The target is a bacterial protein containing a DUF4258 domain. Its binding site combines helices, strands and loops, with both hydrophobic and charged side chains.

Target sequence: MVRYIYLTNYIAKIIKKLYIDLVSPIDFKSTKLNRDEAKKLISKIMTFFPGNIYFSRHSIQELRNDSLSTIDALNLLKSHDSKIHDEGELINGSFRYRLETSNILLVVAFREDGKGLTVITAWDKRKRTGEKT

The binder is a nanobody, numbered sequentially along its chain rather than by an antibody scheme.

Starting sequence: QVQLVESGGGSVQAGGSLRLSCAASGSTFSSLSFGWYRQAPGKQRELVAAILSGGDTFYADFVKGRFTISRDNAKNTVYLQMNSLKPEDTAVYYCKASDPEEFFSEDAYDYWGQGTQVTVSS

The two are predicted to dock like this:
């Protein structure tokens, strides 16, 4: 069995601190993360829970319009060259994060348990102004 | 309607190899995207590898180059070549198919096989 020590260390550190402070379990969908925390969480999800990455129908269509696949987007999510553009922005009850490289922008939202994410929108910055949410 | 039948599972010693097969019927094979998932007792089903209809591949990090997913459109079959097997790889392995370019869609209509057992002894 692959040990989940690295992902569980990050998630457990957050959960342990909140639990010791007698707070409710963290809800990553509705809790604001800063740039570093969001990037680290994406990396842990890609490492330990890549099957919990989903794409909205809108994001799939946007990728297709730019001749990109969901695999292209997954590889961007894994890339160390990607950067979180801003701190989380609250939209419709969930925080959204913009992840970008020189070519592609993704908007993602985390699942409440921090073990998955959904790509809400995506586009190739070179081909269009793109759509922002 | 798509039907998926996994085969090639079995028992092997650590360090050994197995080749899993997923035979697909009931739709145009070349238009589908496929993935291998695994589930150990008491654990959640997890993605192992995916291959899209266009040929792009994705691997979970725990694979670390040990497994290779491939497809043979002439035989309507997807393979998972599993090398350097470890006891931690013991699980039921499932084949999944989806319509093109929707493999990772949250709204995708997925087809699942019945699974094949892989057991790796230390």
């Amino acid at each position: 069995m692959v040990r989940y020590i690295y992902l569980t260390n990050y998630i457990a550190k957050i959960i342990k601190k909140l639990y010791i402070d007698l707070v409710s379990p963290i809800d990553f969908k509705s809790t604001k993360l800063n740039r570093d925390e969001a990037k680290k969480l994406i990396s842990k999800i890609m490492t330990f829970f890549p099957g919990n990455i989903y794409f909205s129908r809108h994001s799939i269509q946007e990728l297709r319009n730019d001749s990109l696949s969901t695999i292209d987007a997954l590889n961007l999510l894994k890339s160390h060259d990607s950067k979180i553009h801003d701190e989380g922005e609250l939209i419709n009850g969930s925080f959204r994060y913009r992840l970008e490289t020189s070519n592609i922008l993704l908007v993602v939202a985390f699942r409440e348990d921090g073990k998955g994410l959904t790509v809400i929108t995506a586009w190739d910055k070179r081909k269009r102004t793109g759509e922002k949410t | 309607q798509v039907q998926l039948v996994e085969s090639g599972g079995g028992s092997v010693q650590a360090g050994g190899s197995l080749r899993l097969s997923c035979a697909a019927s009931g739709s145009t094979f070349s238009s589908l995207s496929f993935g291998w998932y695994r589930q150990a007792p008491g654990k959640q089903r997890e993605l192992v590898a995916a291959i899209l209809s266009g040929g792009d591949t994705f691997y979970a990090d725990f694979v670390k180059g040990r497994f290779t997913i491939s497809r043979d459109n002439a035989k309507n079959t997807v393979y998972l070549q599993m090398n350097s097997l470890k006891p931690e790889d013991t699980a039921v392995y499932y084949c999944k198919a989806s319509d093109p370019e929707e493999f990772f869609s949250e709204d995708a209509y997925d087809y699942w096989g019945q699974g094949t057992q892989v057991t790796v002894s230390s």

At the outset, the binder's CDR2 loop lies against the helix carrying target I71 and L74, while its CDR3 loop meets target Y54, F55, R57 and R64. All structures and effects described here come from computation, and none has been measured. Each candidate is compared with the current lead, initially the starting design.

Does E to D at position 106 weaken binding? Prediction: Yes, greatly. In CDR3, E106 rests against target Y54 and forms a backbone hydrogen bond with target F55. Aspartate keeps the charge but is shorter, and the complex can no longer be modelled reliably, suggesting that charge alone is insufficient.

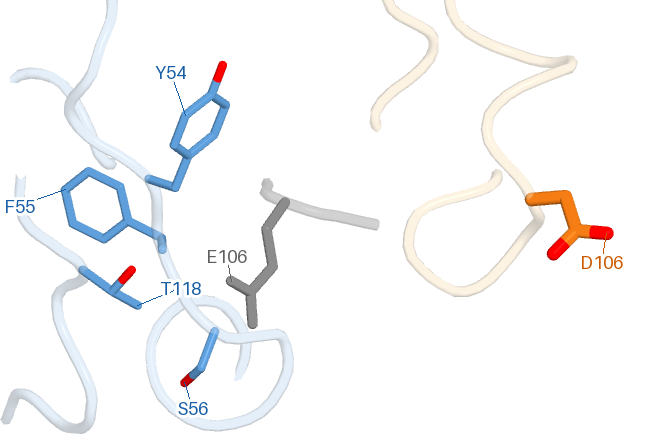
E to D at position 106, overlaid on the lead's pose by target Y54 and F55, with the old side chain gray, the new orange and the target blue. Dashes in these pictures mark polar contacts in a single prediction; the text goes by what most predictions agree on, which may be fewer bonds.

Does E to Y at position 106 give better affinity than the current lead has? Prediction: No, far poorer affinity. An aromatic ring could in principle stack against target Y54, but no dependable binding arrangement emerges.

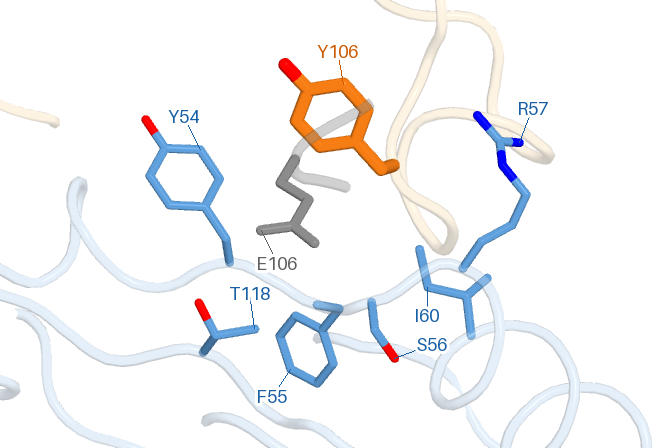
E to Y at position 106, overlaid on the lead's pose by target Y54, F55 and R57.

Would E to A at position 106 make the nanobody bind less well? Prediction: Yes, much less well. Alanine could still make the backbone bond to target F55, yet the binder's placement becomes uncertain. Glutamate's side chain may help hold that backbone in position.

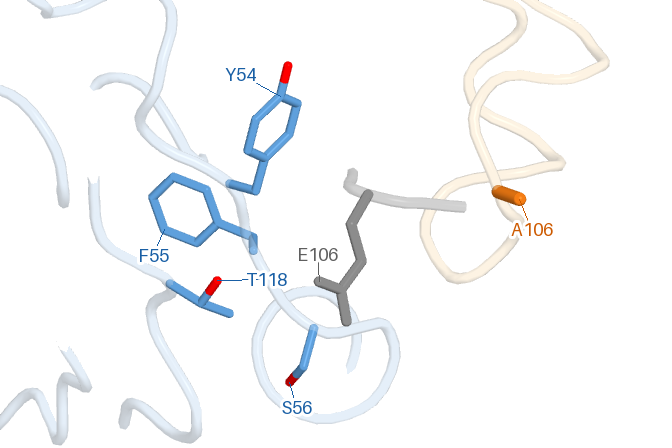
E to A at position 106, overlaid on the lead's pose by target Y54 and F55.

Is binding improved by D to E at position 56, P to L at 100 and E to T at 106? Prediction: No, it declines sharply. In the lead, CDR2's D56 hydrogen-bonds to target S69, and CDR3's P100 has no stable partner. This candidate finds no reliable placement. Losing E106 is a plausible cause, though the mutations cannot be separated.

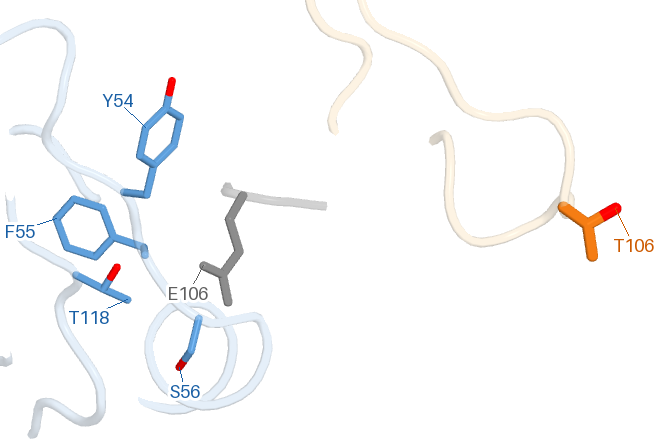
E to T at position 106, overlaid on the lead's pose by target Y54 and F55.

Is the interaction likely to be reinforced by Y to N at position 59, F to W at 104 and D to G at 107? Prediction: No, it is severely undermined. CDR2's Y59 only grazes target K78, but CDR3's F104 nestles against target F55, I71 and L74, and D107 forms a salt bridge with target R57. A bulkier ring or the missing charge could explain why the modelled complex becomes unreliable.

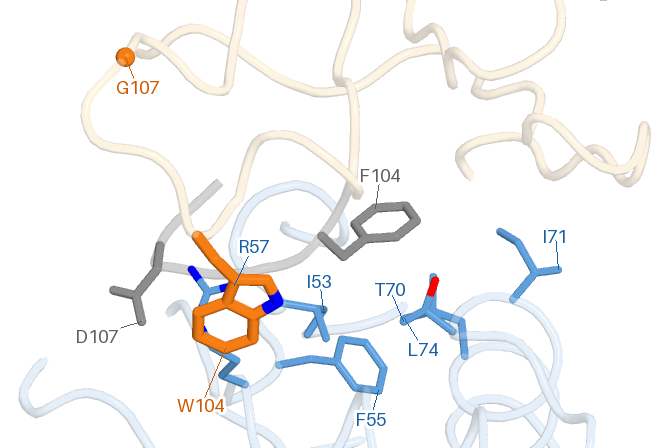
F to W at position 104 and D to G at 107, overlaid on the lead's pose by target F55, R57 and L74.

Are L to S at position 52, A to G at 108 and D to S at 110 deleterious to binding? Prediction: No, together they are advantageous. In CDR2, serine trades leucine's contact with target I71 for a light touch on I71 and S69, and binder T57 gains a backbone hydrogen bond to target N75. In CDR3, G108 now brushes target R57, while position 110 remains unengaged. The smaller residues may let the loops settle better. All three mutations carry forward into the new lead.

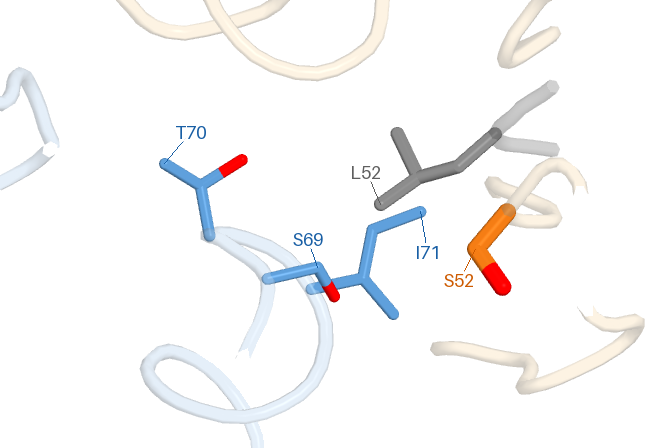
L to S at position 52, beside target S69, T70 and I71.

Do I to F at position 51, S to I at 52 and G to M at 108 weaken binding? Prediction: Yes, drastically. The original residues only skim the target, the first two at I71 and the last at R57. All three replacements are larger, so crowding is possible, but the modelled arrangement is too uncertain to tell.

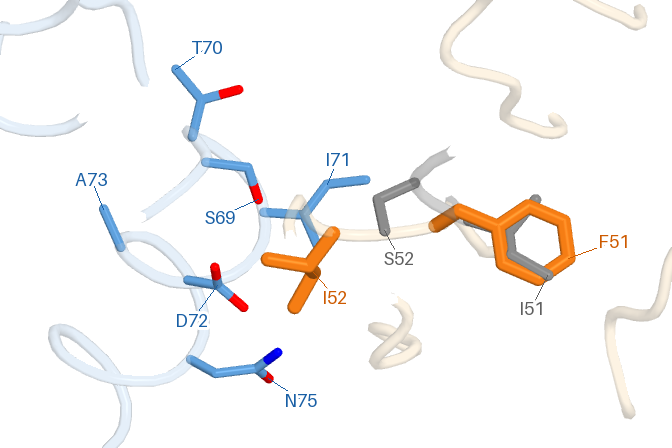
S to I at position 52 and I to F at 51, overlaid on the lead's pose by target S69 and I71.

Do A to L at position 50, S to P at 105 and E to D at 106 give better affinity? Prediction: No, much poorer affinity. The binder shifts, and CDR2's L50 makes less contact with target I71 than alanine did. In CDR3, P105 meets target Y54 but cannot make serine's hydrogen bond to target R57. Binder positions 104 and 106 both lose their backbone bonds to target F55, and D107 loses its salt bridge.

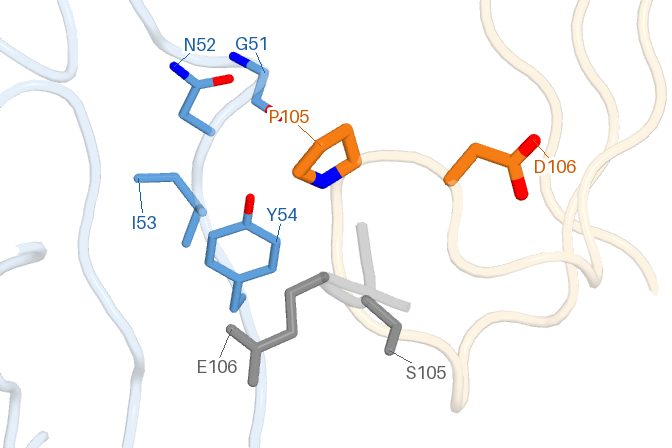
S to P at position 105 and E to D at 106 by target I53 and Y54, with the old binder overlaid on the new pose.

Would a candidate with F to Y at position 58, F to L at 104 and D to Q at 107 bind less well? Prediction: Yes, far less well. In CDR2, tyrosine keeps phenylalanine's contacts with target M46 and L74 but loses P50 and K78. L104 retains its backbone bond but loses target T70, and neutral Q107 cannot form the salt bridge to target R57. These losses probably add up.

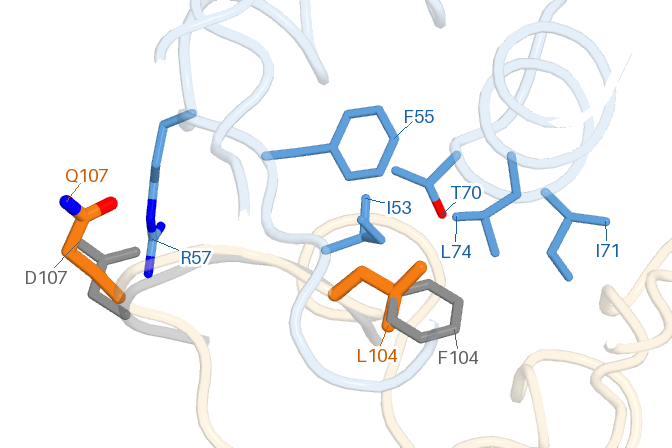
F to L at position 104 and D to Q at 107, beside target F55, R57 and L74.

Does binding improve with S to F at position 52, S to T at 105 and D to Q at 107? Prediction: No, it falls steeply. F52 makes fuller contact with target I71, but positions 105 and 107 lose their bonds to target R57. The backbone bonds from binder T57 to target N75 and binder E106 to target F55 also disappear, apparently outweighing the hydrophobic gain.

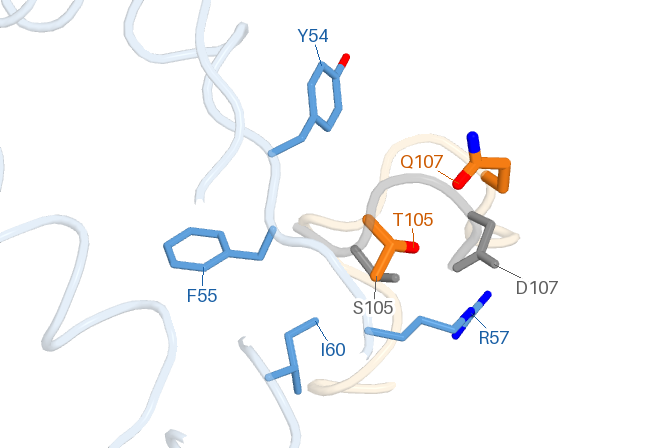
S to T at position 105 and D to Q at 107, beside target Y54, F55 and R57.

Is S to D at position 105 likely to reinforce the interaction? Prediction: No, it greatly undermines it. Aspartate turns serine's hydrogen bond with target R57 into a salt bridge. However, binder D107 loses its own bridge to that arginine, and E106 loses its backbone bond to target F55. The new acid seems to compete with its neighbour and disturb the loop.

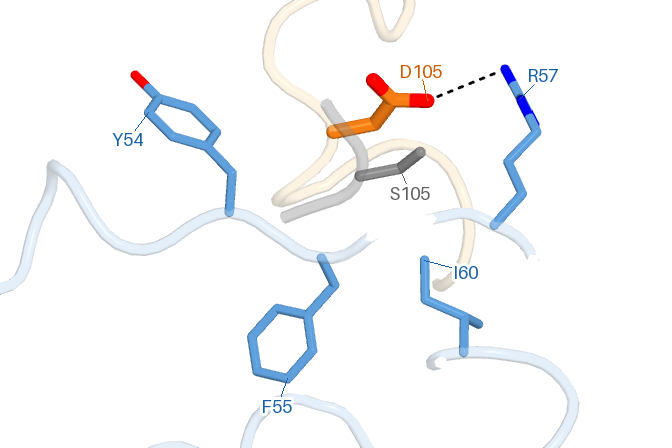
S to D at position 105, beside target F55 and R57.

Is T to F at position 57 deleterious? Prediction: No, it is about neutral. This CDR2 residue bonds to target N75 through its backbone both before and after, which probably explains the tolerance. The current lead keeps threonine.

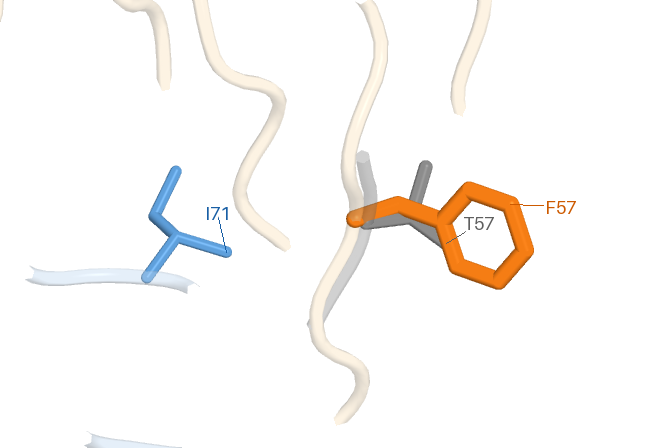
T to F at position 57, near target I71.

Do F to L at position 104, S to G at 105 and E to Y at 106 weaken binding? Prediction: Yes, severely. Y106 rests against target Y54 and hydrogen-bonds to target T118, L104 reaches target I53, and S52 moves against target I71. Yet both backbone bonds to target F55 vanish, as does position 105's bond to target R57. The new contacts appear to be poor substitutes.

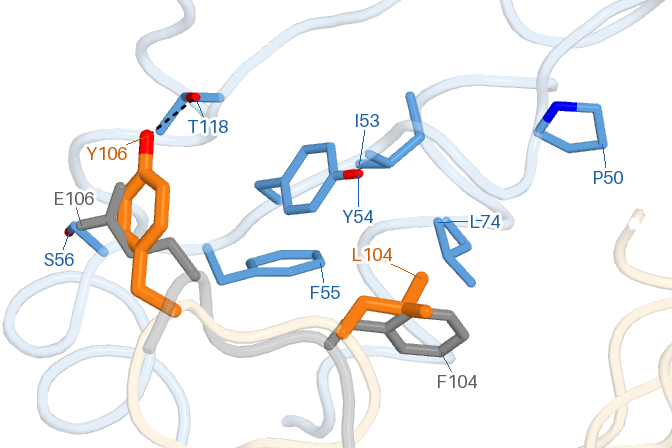
F to L at position 104 and E to Y at 106, beside target Y54, F55 and T118.

Does D to S at position 56 give better affinity? Prediction: Yes, better affinity. Binder D56 sits near target D72, another negative charge. Serine hydrogen-bonds to D72 instead, and binder S52 settles against target I71. Exchanging repulsion for attraction is the likely benefit, and this candidate becomes the current lead.

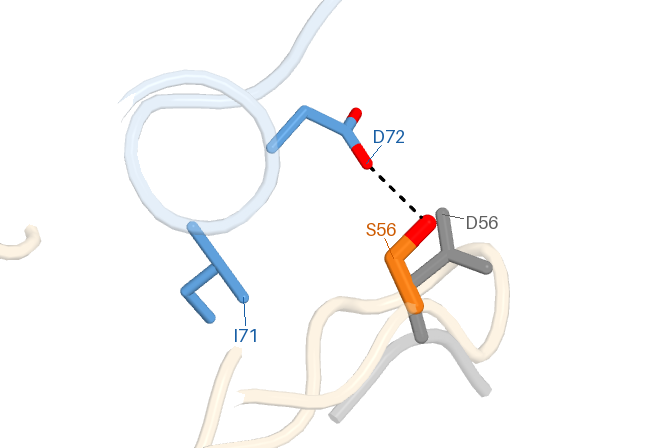
D to S at position 56, beside target I71 and D72.

Would A to G at position 50, S to T at 105 and E to D at 106 make the nanobody bind less well? Prediction: Yes, less well. Glycine lacks the methyl group that meets target I71. Position 105, only loosely engaged in this lead, stays that way. D106 gives up glutamate's close contact with target Y54 and S56 and its backbone bond to target F55, plausibly part of the cost.

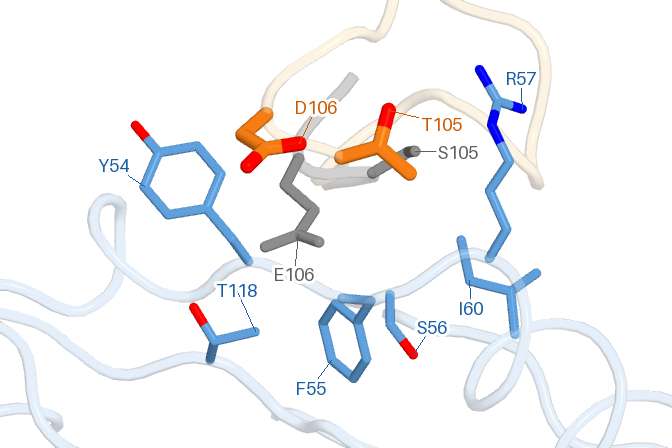
E to D at position 106 and S to T at 105, beside target Y54, F55 and S56.

Is binding improved by Y to T at position 109? Prediction: No, it is on a par. Neither side chain at this CDR3 position engages the target. Binder E102 loses its salt bridge to target R57 and E106 its contact with target S56, without evident cost. The lead is unchanged.

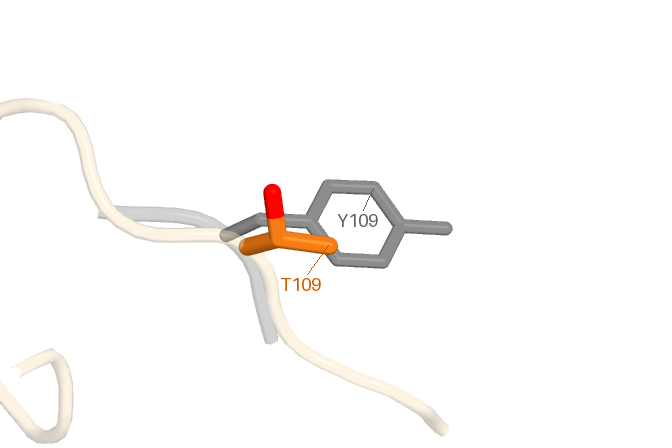
Y to T at position 109, with no target residue close enough to draw.

Are S to A at position 33, P to K at 100 and Y to T at 109 likely to reinforce the interaction? Prediction: Yes, it is likely reinforced. Position 33 in CDR1 grazes target I71 either way, position 100 loses a faint contact with target T70, and 109 remains unengaged. These contacts do not explain the gain. All three mutations carry forward.

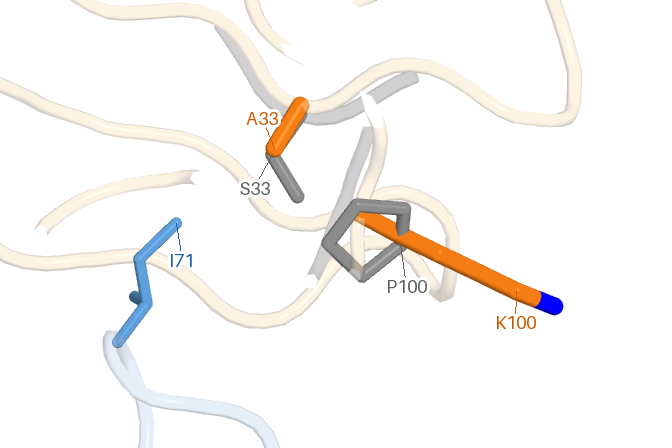
S to A at position 33 and P to K at 100, with target I71.

Are E to Y at position 102, F to V at 103 and G to S at 108 deleterious? Prediction: Yes, highly so. Among these CDR3 residues, Y102 lacks glutamate's salt bridge to target R57, and S108 drifts from that arginine. V103 loses phenylalanine's contact with target I71 and its backbone bond to target T70. Binder S56 gains contact with I71, but A50 and F104 lose theirs, suggesting a loosened grip on the helix.

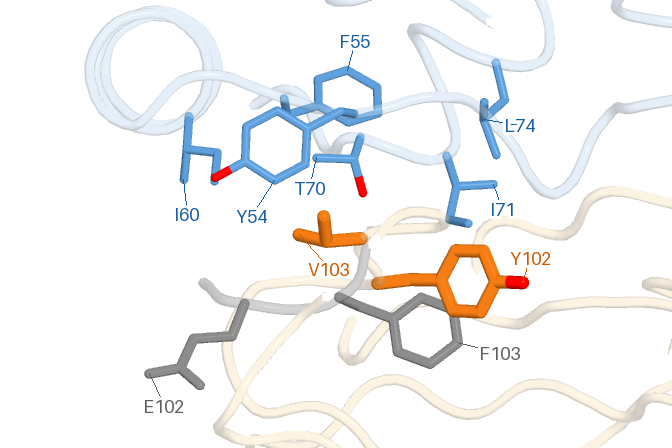
E to Y at position 102 and F to V at 103 by target F55, T70 and I71, with the old binder overlaid on the new pose.

The best design overall carries A33, S52, S56, K100, G108, T109 and S110. It is predicted to bind far better than the starting nanobody, with a confidently modelled interface.

Final sequence: QVQLVESGGGSVQAGGSLRLSCAASGSTFSSLAFGWYRQAPGKQRELVAAISSGGSTFYADFVKGRFTISRDNAKNTVYLQMNSLKPEDTAVYYCKASDKEEFFSEDGTSYWGQGTQVTVSS

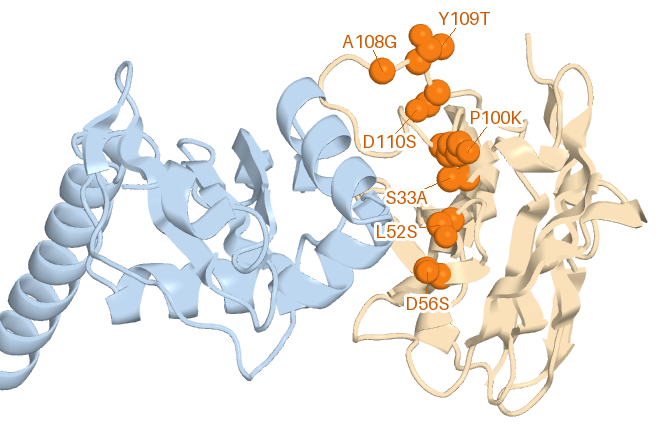
The final complex, with the target pale blue, the binder pale orange and the mutated side chains as orange spheres.

The predictions favor a binder that covers the target's hydrophobic patch and pairs backbone to backbone with target F55. Phenylalanines at binder positions 58, 103 and 104 share the cover of target M46, P50, F55, I71 and L74, although they were only tested alongside other mutations. Binder F104 and E106 supply the backbone pairing, and no replacement tried at 106 is predicted to match glutamate.

Around this core, the favored design places acids opposite the target's basic residues: binder D61 at target K78, E101 at R64, and E102 and D107 at R57. Opposite target D72, a neutral hydrogen-bonding serine at position 56 is preferred to aspartate. Small residues at 50, 52 and 108 appear suitable, though the evidence comes from combined mutations, while 57 and 109 tolerate the changes tried. The predictions argue against placing an acid beside target D72, crowding target R57 with another acid at 105, or gaining side-chain contacts at the expense of the backbone bonds to target F55.